Mutating a minibinder against an archaeal arginine decarboxylase

The target is arginine decarboxylase from the DPANN group, possibly just one domain of it.

Target sequence: MKSIITYGIGYGKSREMAEINAQLDARVDKIKIKKLEKLEIPRCELVESKKELEKLKGDFSGIVLQNCAKSDVFSCLAFGVTEDKVFIGKGKAAGKKAEEQAIYEAKKAAGDKLESLQQILAEAPYKKDQYGCAIVALILV

Starting binder: MYEFVDEKIATKKLKSGKEFTLTLRLYKDEDDDSKVLVRIFNSKGDELDKSNLSVSSESDMYDQYQSLAERAIDVYADLNN

Modelled complex:
């Protein structure tokens, strides 16, 4: 099993336009992501590739985390890899706190079985009078 | 410097029965093959917003341009319902 991870940032005069632009940047605009019920998946290869996402259309299971505001915005997913599972942590806090939150959650869930850690971070610095949107996603394929 | 590439007209029917129209104009950044700009206008010619897009190929450019047009018309039509 392979999972694709991606990130995107976007700006606009409205929250909706910033979200659209971030989804385009992440290459998730043509897929519908059905939310996973648990923050764990079977062990798999995690591949950061917008190119593979450009080819995808339709419905997939996964996780989308996004934050949109007229401020600095951050979104992070972290992946605690074990022998049989990948545990997923989420973070939206400012700066390194978003990354720290995601990493903490993934490590806590994996516990003593943690073999490796991977993360993906989106940072959208504030631009005057614009909404910024930061999106991170995991897509099961 | 931007090179004009294409113009697209997006339309959507409002609850009133009237058609709402956007014009989108696509430009390439002559200095950066990975960057394009889409400017979004109303029927009066006022620029409503613009999108700076990162693209990996001409195919990706046209796919993003089409997707943007489809989504933007929904956003701006809803503001006029």
């Amino acid at each position: 099993m392979k999972s694709i991870i991606t990130y995107g940032i976007g700006y606009g005069k409205s929250r909706e336009m910033a979200e659209i632009n971030a989804q385009l940047d992440a290459r998730v605009d043509k897929i519908k992501i059905k939310k996973l019920e648990k923050l764990e998946i079977p062990r798999c290869e995690l591949v950061e590739s917008k190119k593979e996402l450009e080819k995808l259309k339709g419905d997939f299971s996964g996780i989308v985390l996004q934050n949109c505001a007229k401020s600095d915005v951050f979104s992070c997913l972290a992946f605690g890899v074990t022998e049989d599972k990948v545990f997923i942590g989420k973070g939206k806090a400012a700066g390194k706190k978003a990354e720290e939150q995601a990493i903490y959650e993934a490590k806590k869930a994996a516990g003593d079985k943690l073999e490796s850690l991977q993360q993906i971070l989106a940072e959208a610095p504030y631009k005057k009078d614009q909404y910024g949107c930061a999106i991170v996603a995991l897509i099961l394929v | 410097m931007y090179e004009f590439v294409d113009e697209k007209i997006a339309t959507k029917k409002l609850k009133s029965g009237k058609e709402f129209t956007l014009t989108l104009r696509l430009y390439k950044d002559e200095d950066d093959d990975s960057k394009v700009l889409v400017r979004i206008f109303n029927s009066k010619g006022d620029e409503l917003d613009k999108s700076n897009l990162s693209v990996s190929s001409e195919s990706d450019m046209y796919d993003q341009y089409q997707s943007l047009a489809e989504r933007a018309i929904d956003v701006y039509a809803d503001l006029n319902n």

All structures and binding outcomes here are computed, and none has been measured.

Round 1 makes R71M in the binder's helix. Arg71 packs against the target's Ile20 and Asp29 and hydrogen-bonds to Gln23 and the Asp29 backbone. The mutation is predicted to improve binding, so it becomes the template, the best design so far, on which later mutations are built and judged. Met71 gives up the hydrogen bonds but adds packing on the target's Leu24, while binder Ile40 and Asp49 gain contact with target Met17. A flexible, greasy side chain probably suits the patch formed by Ile20 and Leu24 better than a charged one.

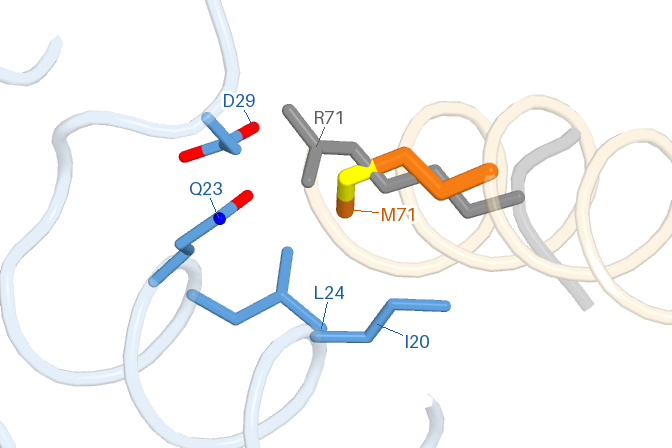
R71M beside the target's Ile20, Gln23, Leu24 and Asp29, with the old side chain gray, the new one orange and target residues blue. The close-ups each come from a single predicted structure, whose polar contacts are dashed; a bond that most other predictions lack is treated as absent in the text.

Round 2 combines I40G and V75N. Ile40, on a binder strand, rests on the target's Met17, and Val75, in the helix, touches its Glu16 and Ile20. Predicted engagement falls sharply, and both are dropped. The variant has no reliable docked position. Both mutations remove hydrophobic surface, and glycine may also destabilize the strand, but their effects can't be separated.

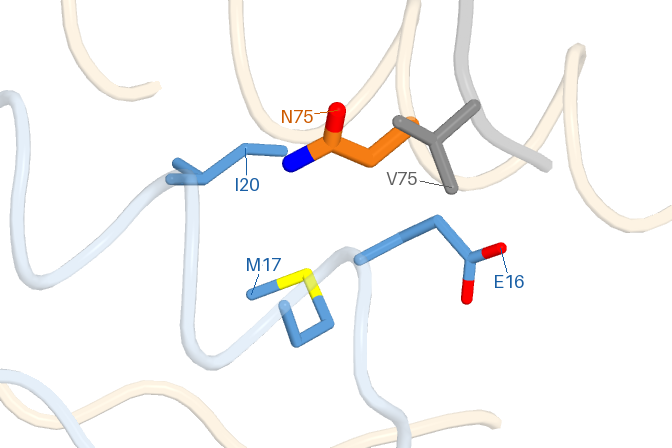
V75N overlaid on the earlier design's pose, with the target's Glu16, Met17 and Ile20.

Round 3 tries K50E on the binder's fourth strand, where Lys50 only grazes the target's Asn21. The modelled hold is looser than the template's, so lysine stays. Glu50 grazes the same residue, leaving the loss unexplained by contacts.

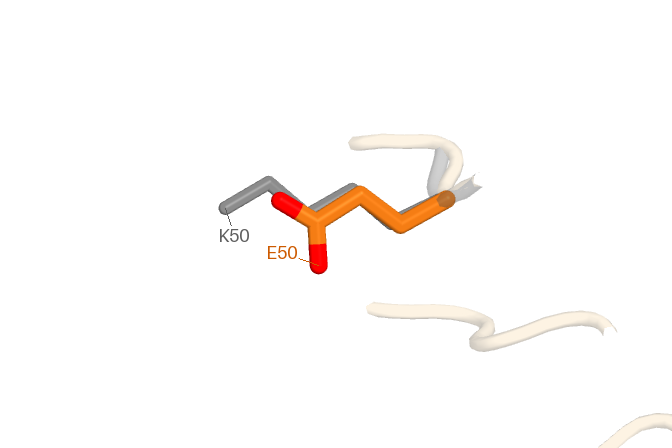
K50E, with no target residue close enough to draw.

Round 4 is Q64R, at a helix position where the binder's glutamine just brushes the target's Leu24 and Arg27. Binding is predicted to improve, and this becomes the template. Arg64 forms a salt bridge with the target's Asp29, hydrogen-bonds to the Leu24 backbone and packs on Arg27. Binder Asp63 also pairs with target Lys30. Arginine's reach and charge seem to outweigh having the positive Arg27 and Lys30 nearby.

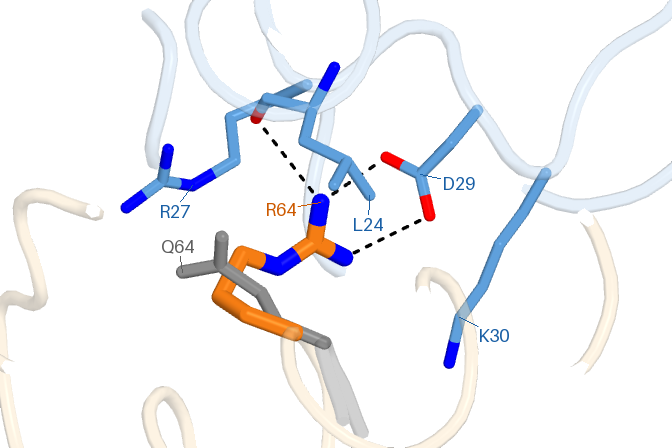
Q64R with the target's Leu24, Arg27, Asp29 and Lys30.

Round 5 pairs L68F with Y76L, both in the helix. The binder's Leu68 packs on the target's Leu24, and Tyr76 on its Met17. Computed engagement is much weaker, and neither is kept. Phe68 spreads across the target's Met17, Ile20 and Leu24, and Leu76 still touches Met17, but binder Ile40 loses that residue. The new ring may crowd the interface, or tyrosine's bulk may be missed.

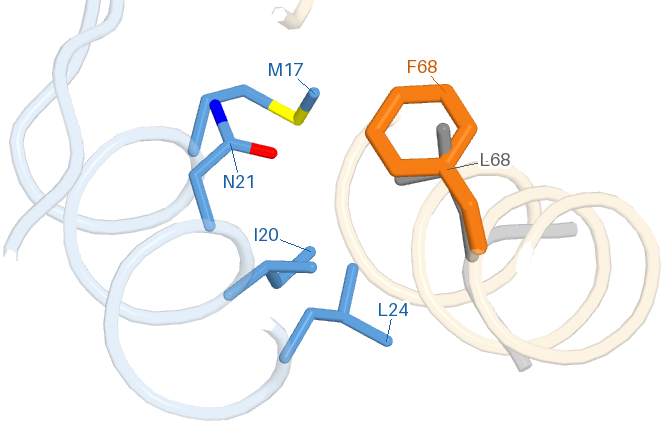
L68F with the target's Met17, Ile20, Asn21 and Leu24.

Round 6 makes D63Q and L68R, replacing the aspartate paired with the target's Lys30 and the leucine lying on its Leu24. The predicted hold is far looser, so the template stands. The binder docks differently, with Arg68 hydrogen-bonded to target Gln119 and Gln63 just reaching Lys96. A charge on the hydrophobic face is a plausible cause, though it isn't tested alone.

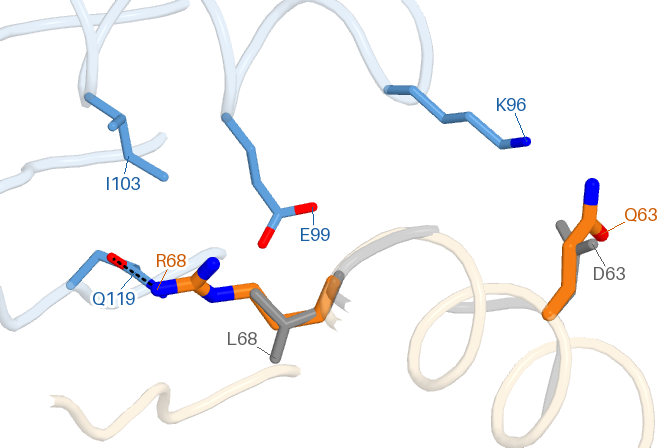
L68R and D63Q, with the old binder overlaid on the new pose, near the target's Lys96, Glu99, Ile103 and Gln119.

Round 7 tests D63S, again at the binder's salt bridge to the target's Lys30. Predicted binding hardly moves, and Asp63 is retained. Ser63 makes little contact with Lys30, but binder Ser67 picks up a hydrogen bond to it. The salt bridge looks dispensable, perhaps because a neighbor can compensate.

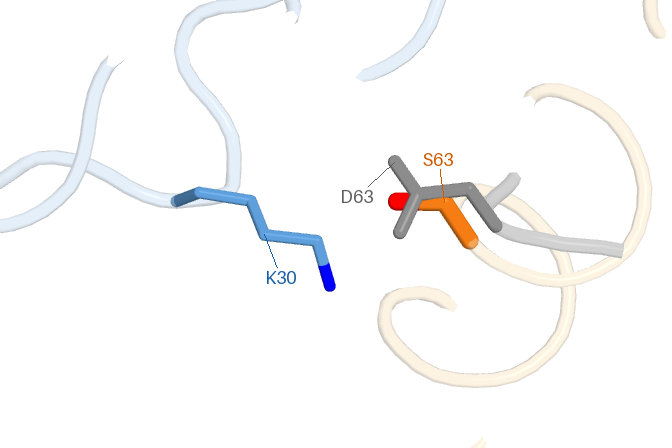
D63S with the target's Lys30.

Round 8 repeats K50E, now with Arg64 in the binder, at the lysine that skims the target's Asn21. Modelled engagement weakens, and the mutation is discarded. Glu50 has only faint contact with the target's Met17 and Asn21. Adding negative charge to an already acidic binder might matter, but the contacts offer no clear answer.

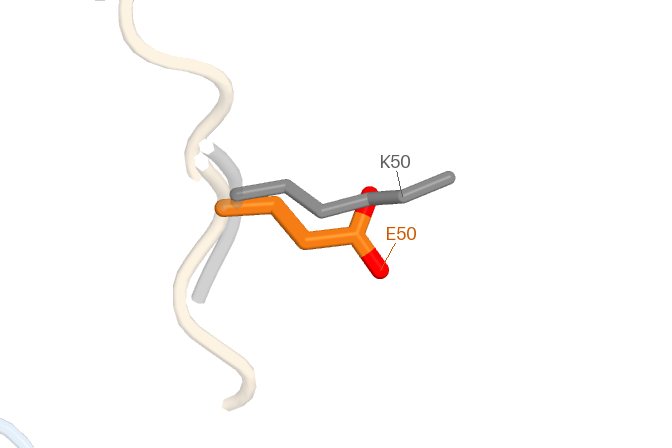
K50E, with no target residue within drawing range.

Round 9 is S67A. The binder's Ser67 both touches and hydrogen-bonds to the target's Asp29. Against the template, the computed hold is looser, so serine remains. Ala67 keeps the packing but has no hydroxyl to offer the carboxylate, which likely accounts for the loss.

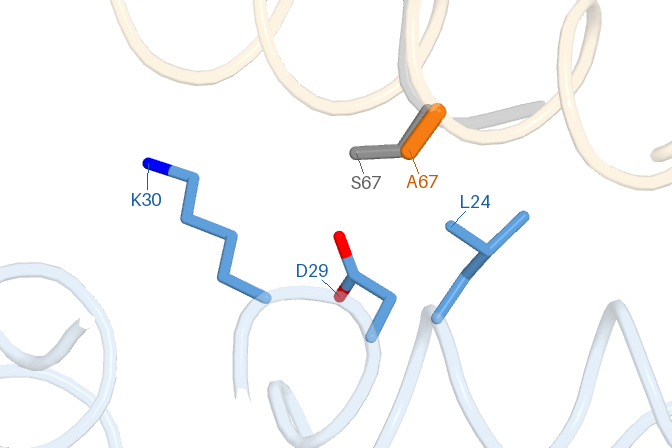
S67A with the target's Leu24, Asp29 and Lys30.

Round 10 combines L68F with Y76M, at the binder residues covering the target's Leu24 and Met17 respectively. The pair is predicted to impair binding badly and is dropped. Phe68 again reaches Met17, Ile20 and Leu24, and Met76 touches Met17. Meanwhile binder Ile40 and Asp49 lose Met17, and binder Leu53 loses Leu24. That suggests the ring wedges the strands away from the target, although both phenylalanine variants also lack Tyr76.

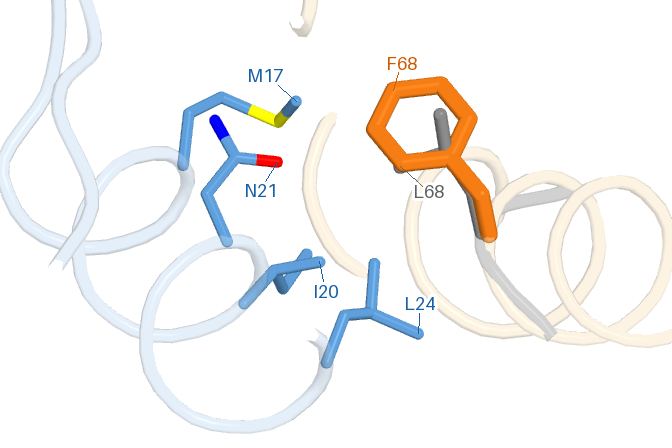
L68F among the target's Met17, Ile20, Asn21 and Leu24.

Round 11 puts D63S together with D74K. The binder's Asp63 pairs with the target's Lys30, while Asp74, farther along the helix, has no lasting target contact. Predicted engagement is essentially unchanged, and the template stays. Binder Ser67 again bonds to Lys30, and Lys74 finds no partner, which would explain why reversing that charge does so little.

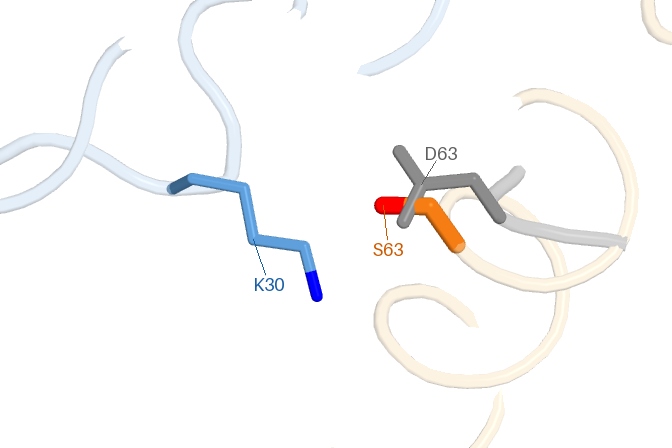
D63S next to the target's Lys30.

Round 12 makes D49P on the fourth strand. The binder's Asp49 packs against the target's Gly12, Lys13 and Met17 and hydrogen-bonds to the Lys13 backbone. The modelled hold is far looser, so the mutation is rejected. No dependable binding position emerges. Proline can't reproduce aspartate's hydrogen bonding, and its ring probably distorts a strand that lies right against the target.

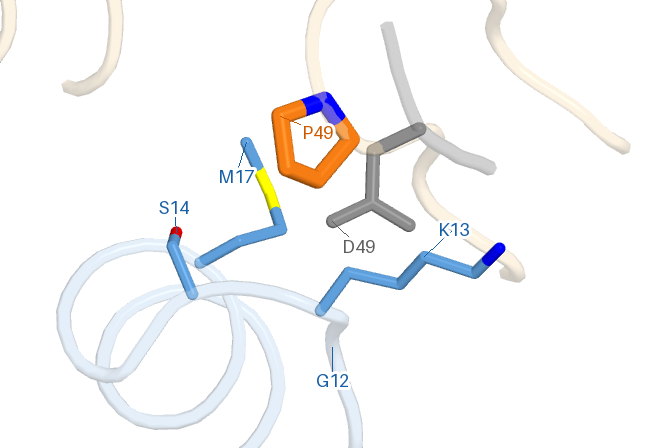
D49P with the target's Gly12, Lys13, Ser14 and Met17.

Round 13 tries M71Q. The binder's Met71 now touches the target's Ile20, Gln23, Leu24 and Asp29. A large loss of binding is predicted, and methionine stays. Gln71 keeps only Ile20, and binder Ile40 comes off target Met17. Glutamine is close to methionine in size, so its polar amide is the likely problem.

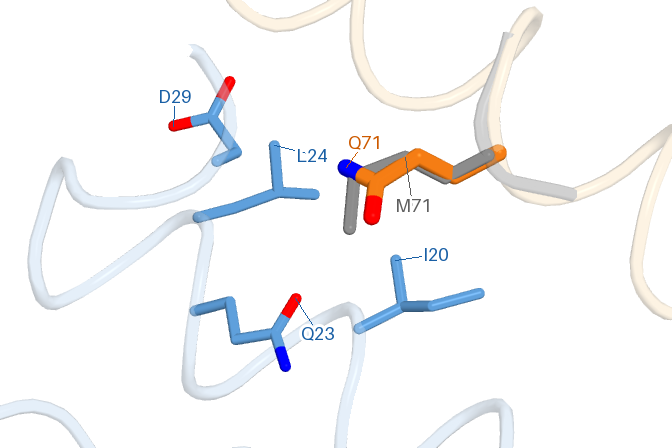
M71Q with the target's Ile20, Gln23, Leu24 and Asp29.

Round 14 is M71R, putting the starting residue back in place of that same methionine. Computed engagement declines, and the template is unchanged. Arg71 recovers its hydrogen bond to the target's Gln23 but misses Leu24, and binder Ile40, Asp49 and Val75 all lose packing. Arginine's longer hydrocarbon stem may make it a better stand-in than glutamine, but nonpolar packing still seems to count most here.

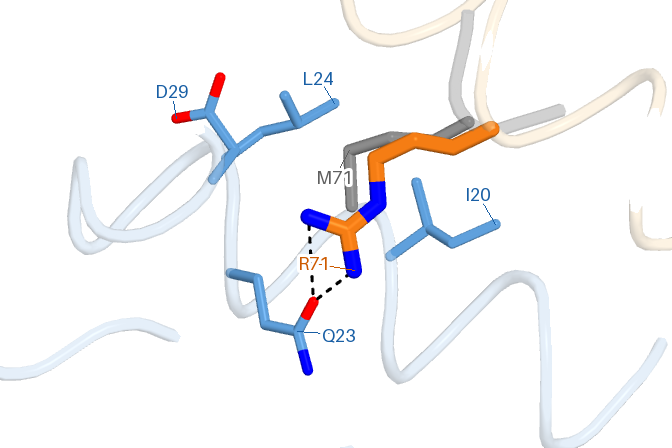
M71R with the target's Ile20, Gln23, Leu24 and Asp29.

Round 15 makes V75R, where the binder's valine sits against the target's Glu16 and Ile20. The predicted hold is looser, and valine is kept. Instead of pairing with Glu16, Arg75 ends up against the target's Lys107 and Leu114 in a different docking arrangement. The original site may have trouble accommodating a long, charged side chain.

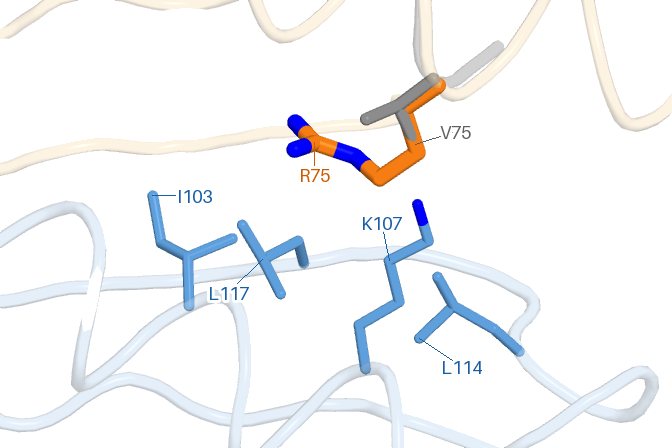
V75R, with the old binder overlaid on the new pose, near the target's Ile103, Lys107, Leu114 and Leu117.

Round 16 combines D33P and A72V. Asp33 lies in a binder loop with no regular target contact, and Ala72, in the helix, just brushes the target's Ile20. Binding is predicted to improve, and both enter the template. Val72 packs on target Met17, and binder Lys50 gains a backbone hydrogen bond to target Asn21, although binder Ser67 loses its bond to Asp29. Pro33 stays clear of the target. Valine may fill a gap and proline may stiffen the loop, but neither can be credited alone.

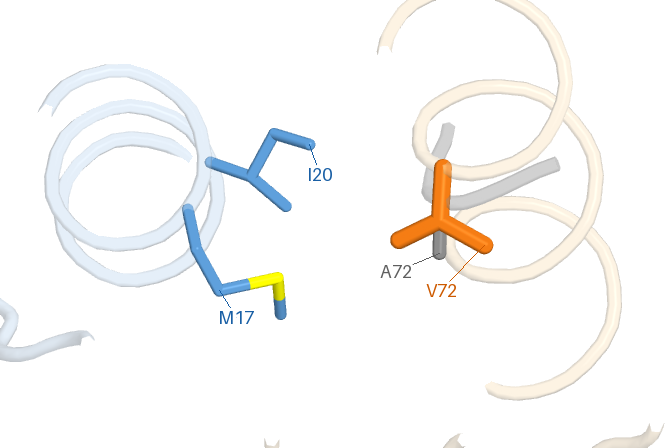
A72V with the target's Met17 and Ile20.

Round 17 pairs D63S with L79M. In this template, the binder's Asp63 only skims the target's Lys30, and Leu79, near the helix end, does the same to Glu16. Modelled engagement weakens, so neither is carried forward. Ser63 hydrogen-bonds to Lys30 and Met79 packs on Glu16, gains that don't explain the decline. D63S was neutral earlier, which points toward L79M without proving it.

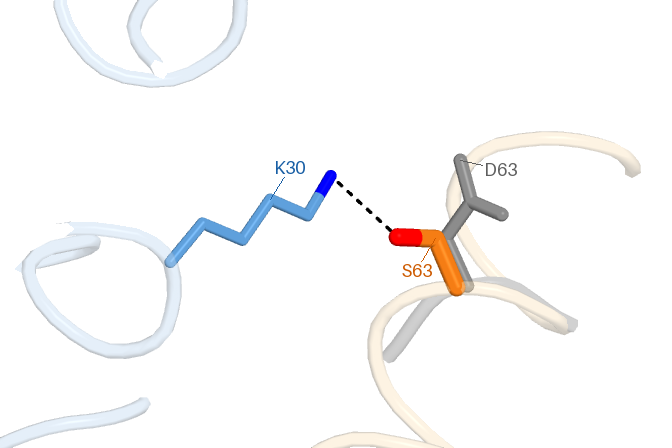
D63S alongside the target's Lys30.

Round 18 tries Y2L on the binder's first strand, where Tyr2 makes no consistent target contact. The predicted hold is about the same as the template's, and tyrosine stays. Leu2 is also off the interface. Binder Ser67 regains its hydrogen bond to target Asp29 with no evident benefit, so that bond's value may depend on its surroundings.

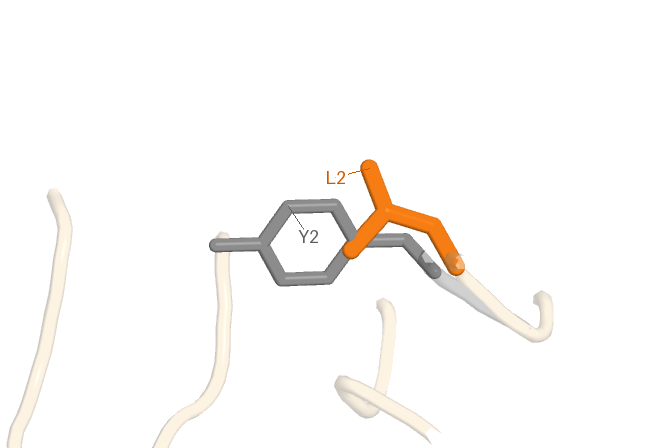
Y2L, with no target residue near enough to show.

The best design overall comes from round 16 and carries D33P, Q64R, R71M and A72V. It is predicted to bind far better than the starting design, with a confidently modelled interface.

Final binder: MYEFVDEKIATKKLKSGKEFTLTLRLYKDEDDPSKVLVRIFNSKGDELDKSNLSVSSESDMYDRYQSLAEMVIDVYADLNN

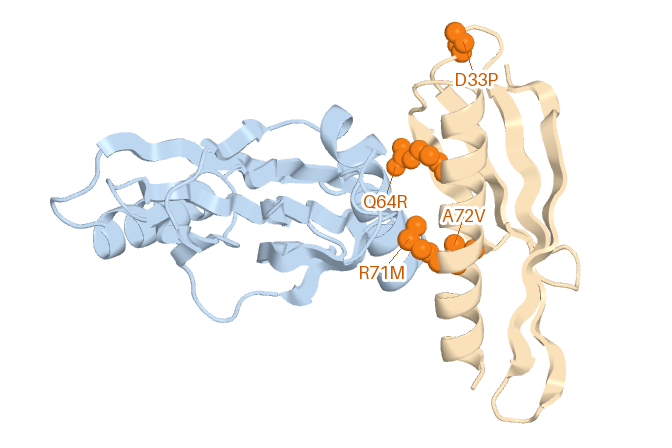
The whole final complex, with the target pale blue, the binder pale orange and side chains that differ from the start as orange spheres.

For this target, the predictions favor well-fitted nonpolar cover over its helical patch of Met17, Ile20 and Leu24. On the binder, methionine is the best residue tried at 71, and valine beats arginine at 75. Ile40, Leu53, Val72 and Tyr76 complete that surface, and Leu68 is worth keeping, though the evidence for 40, 68, 72 and 76 comes from paired mutations.

Around the patch, the models favor polar partners. Binder Arg64 reaches the target's Asp29, with serine preferred to alanine nearby at 67. Along the fourth strand, binder Asp49 bonds to the target's Lys13 backbone, Ser51 and the Lys50 backbone to Asn21, and the Ser54 backbone to Arg27, which also pairs with binder Asp60. Binder positions 2, 63 and 74 appear tolerant of the changes tried.

The predictions argue against proline at 49, glutamate at 50, the polar or charged replacements tried at 71 and 75 and, less certainly, phenylalanine or arginine at 68. Extra contacts from one side chain are a poor guide when its neighbors lose theirs.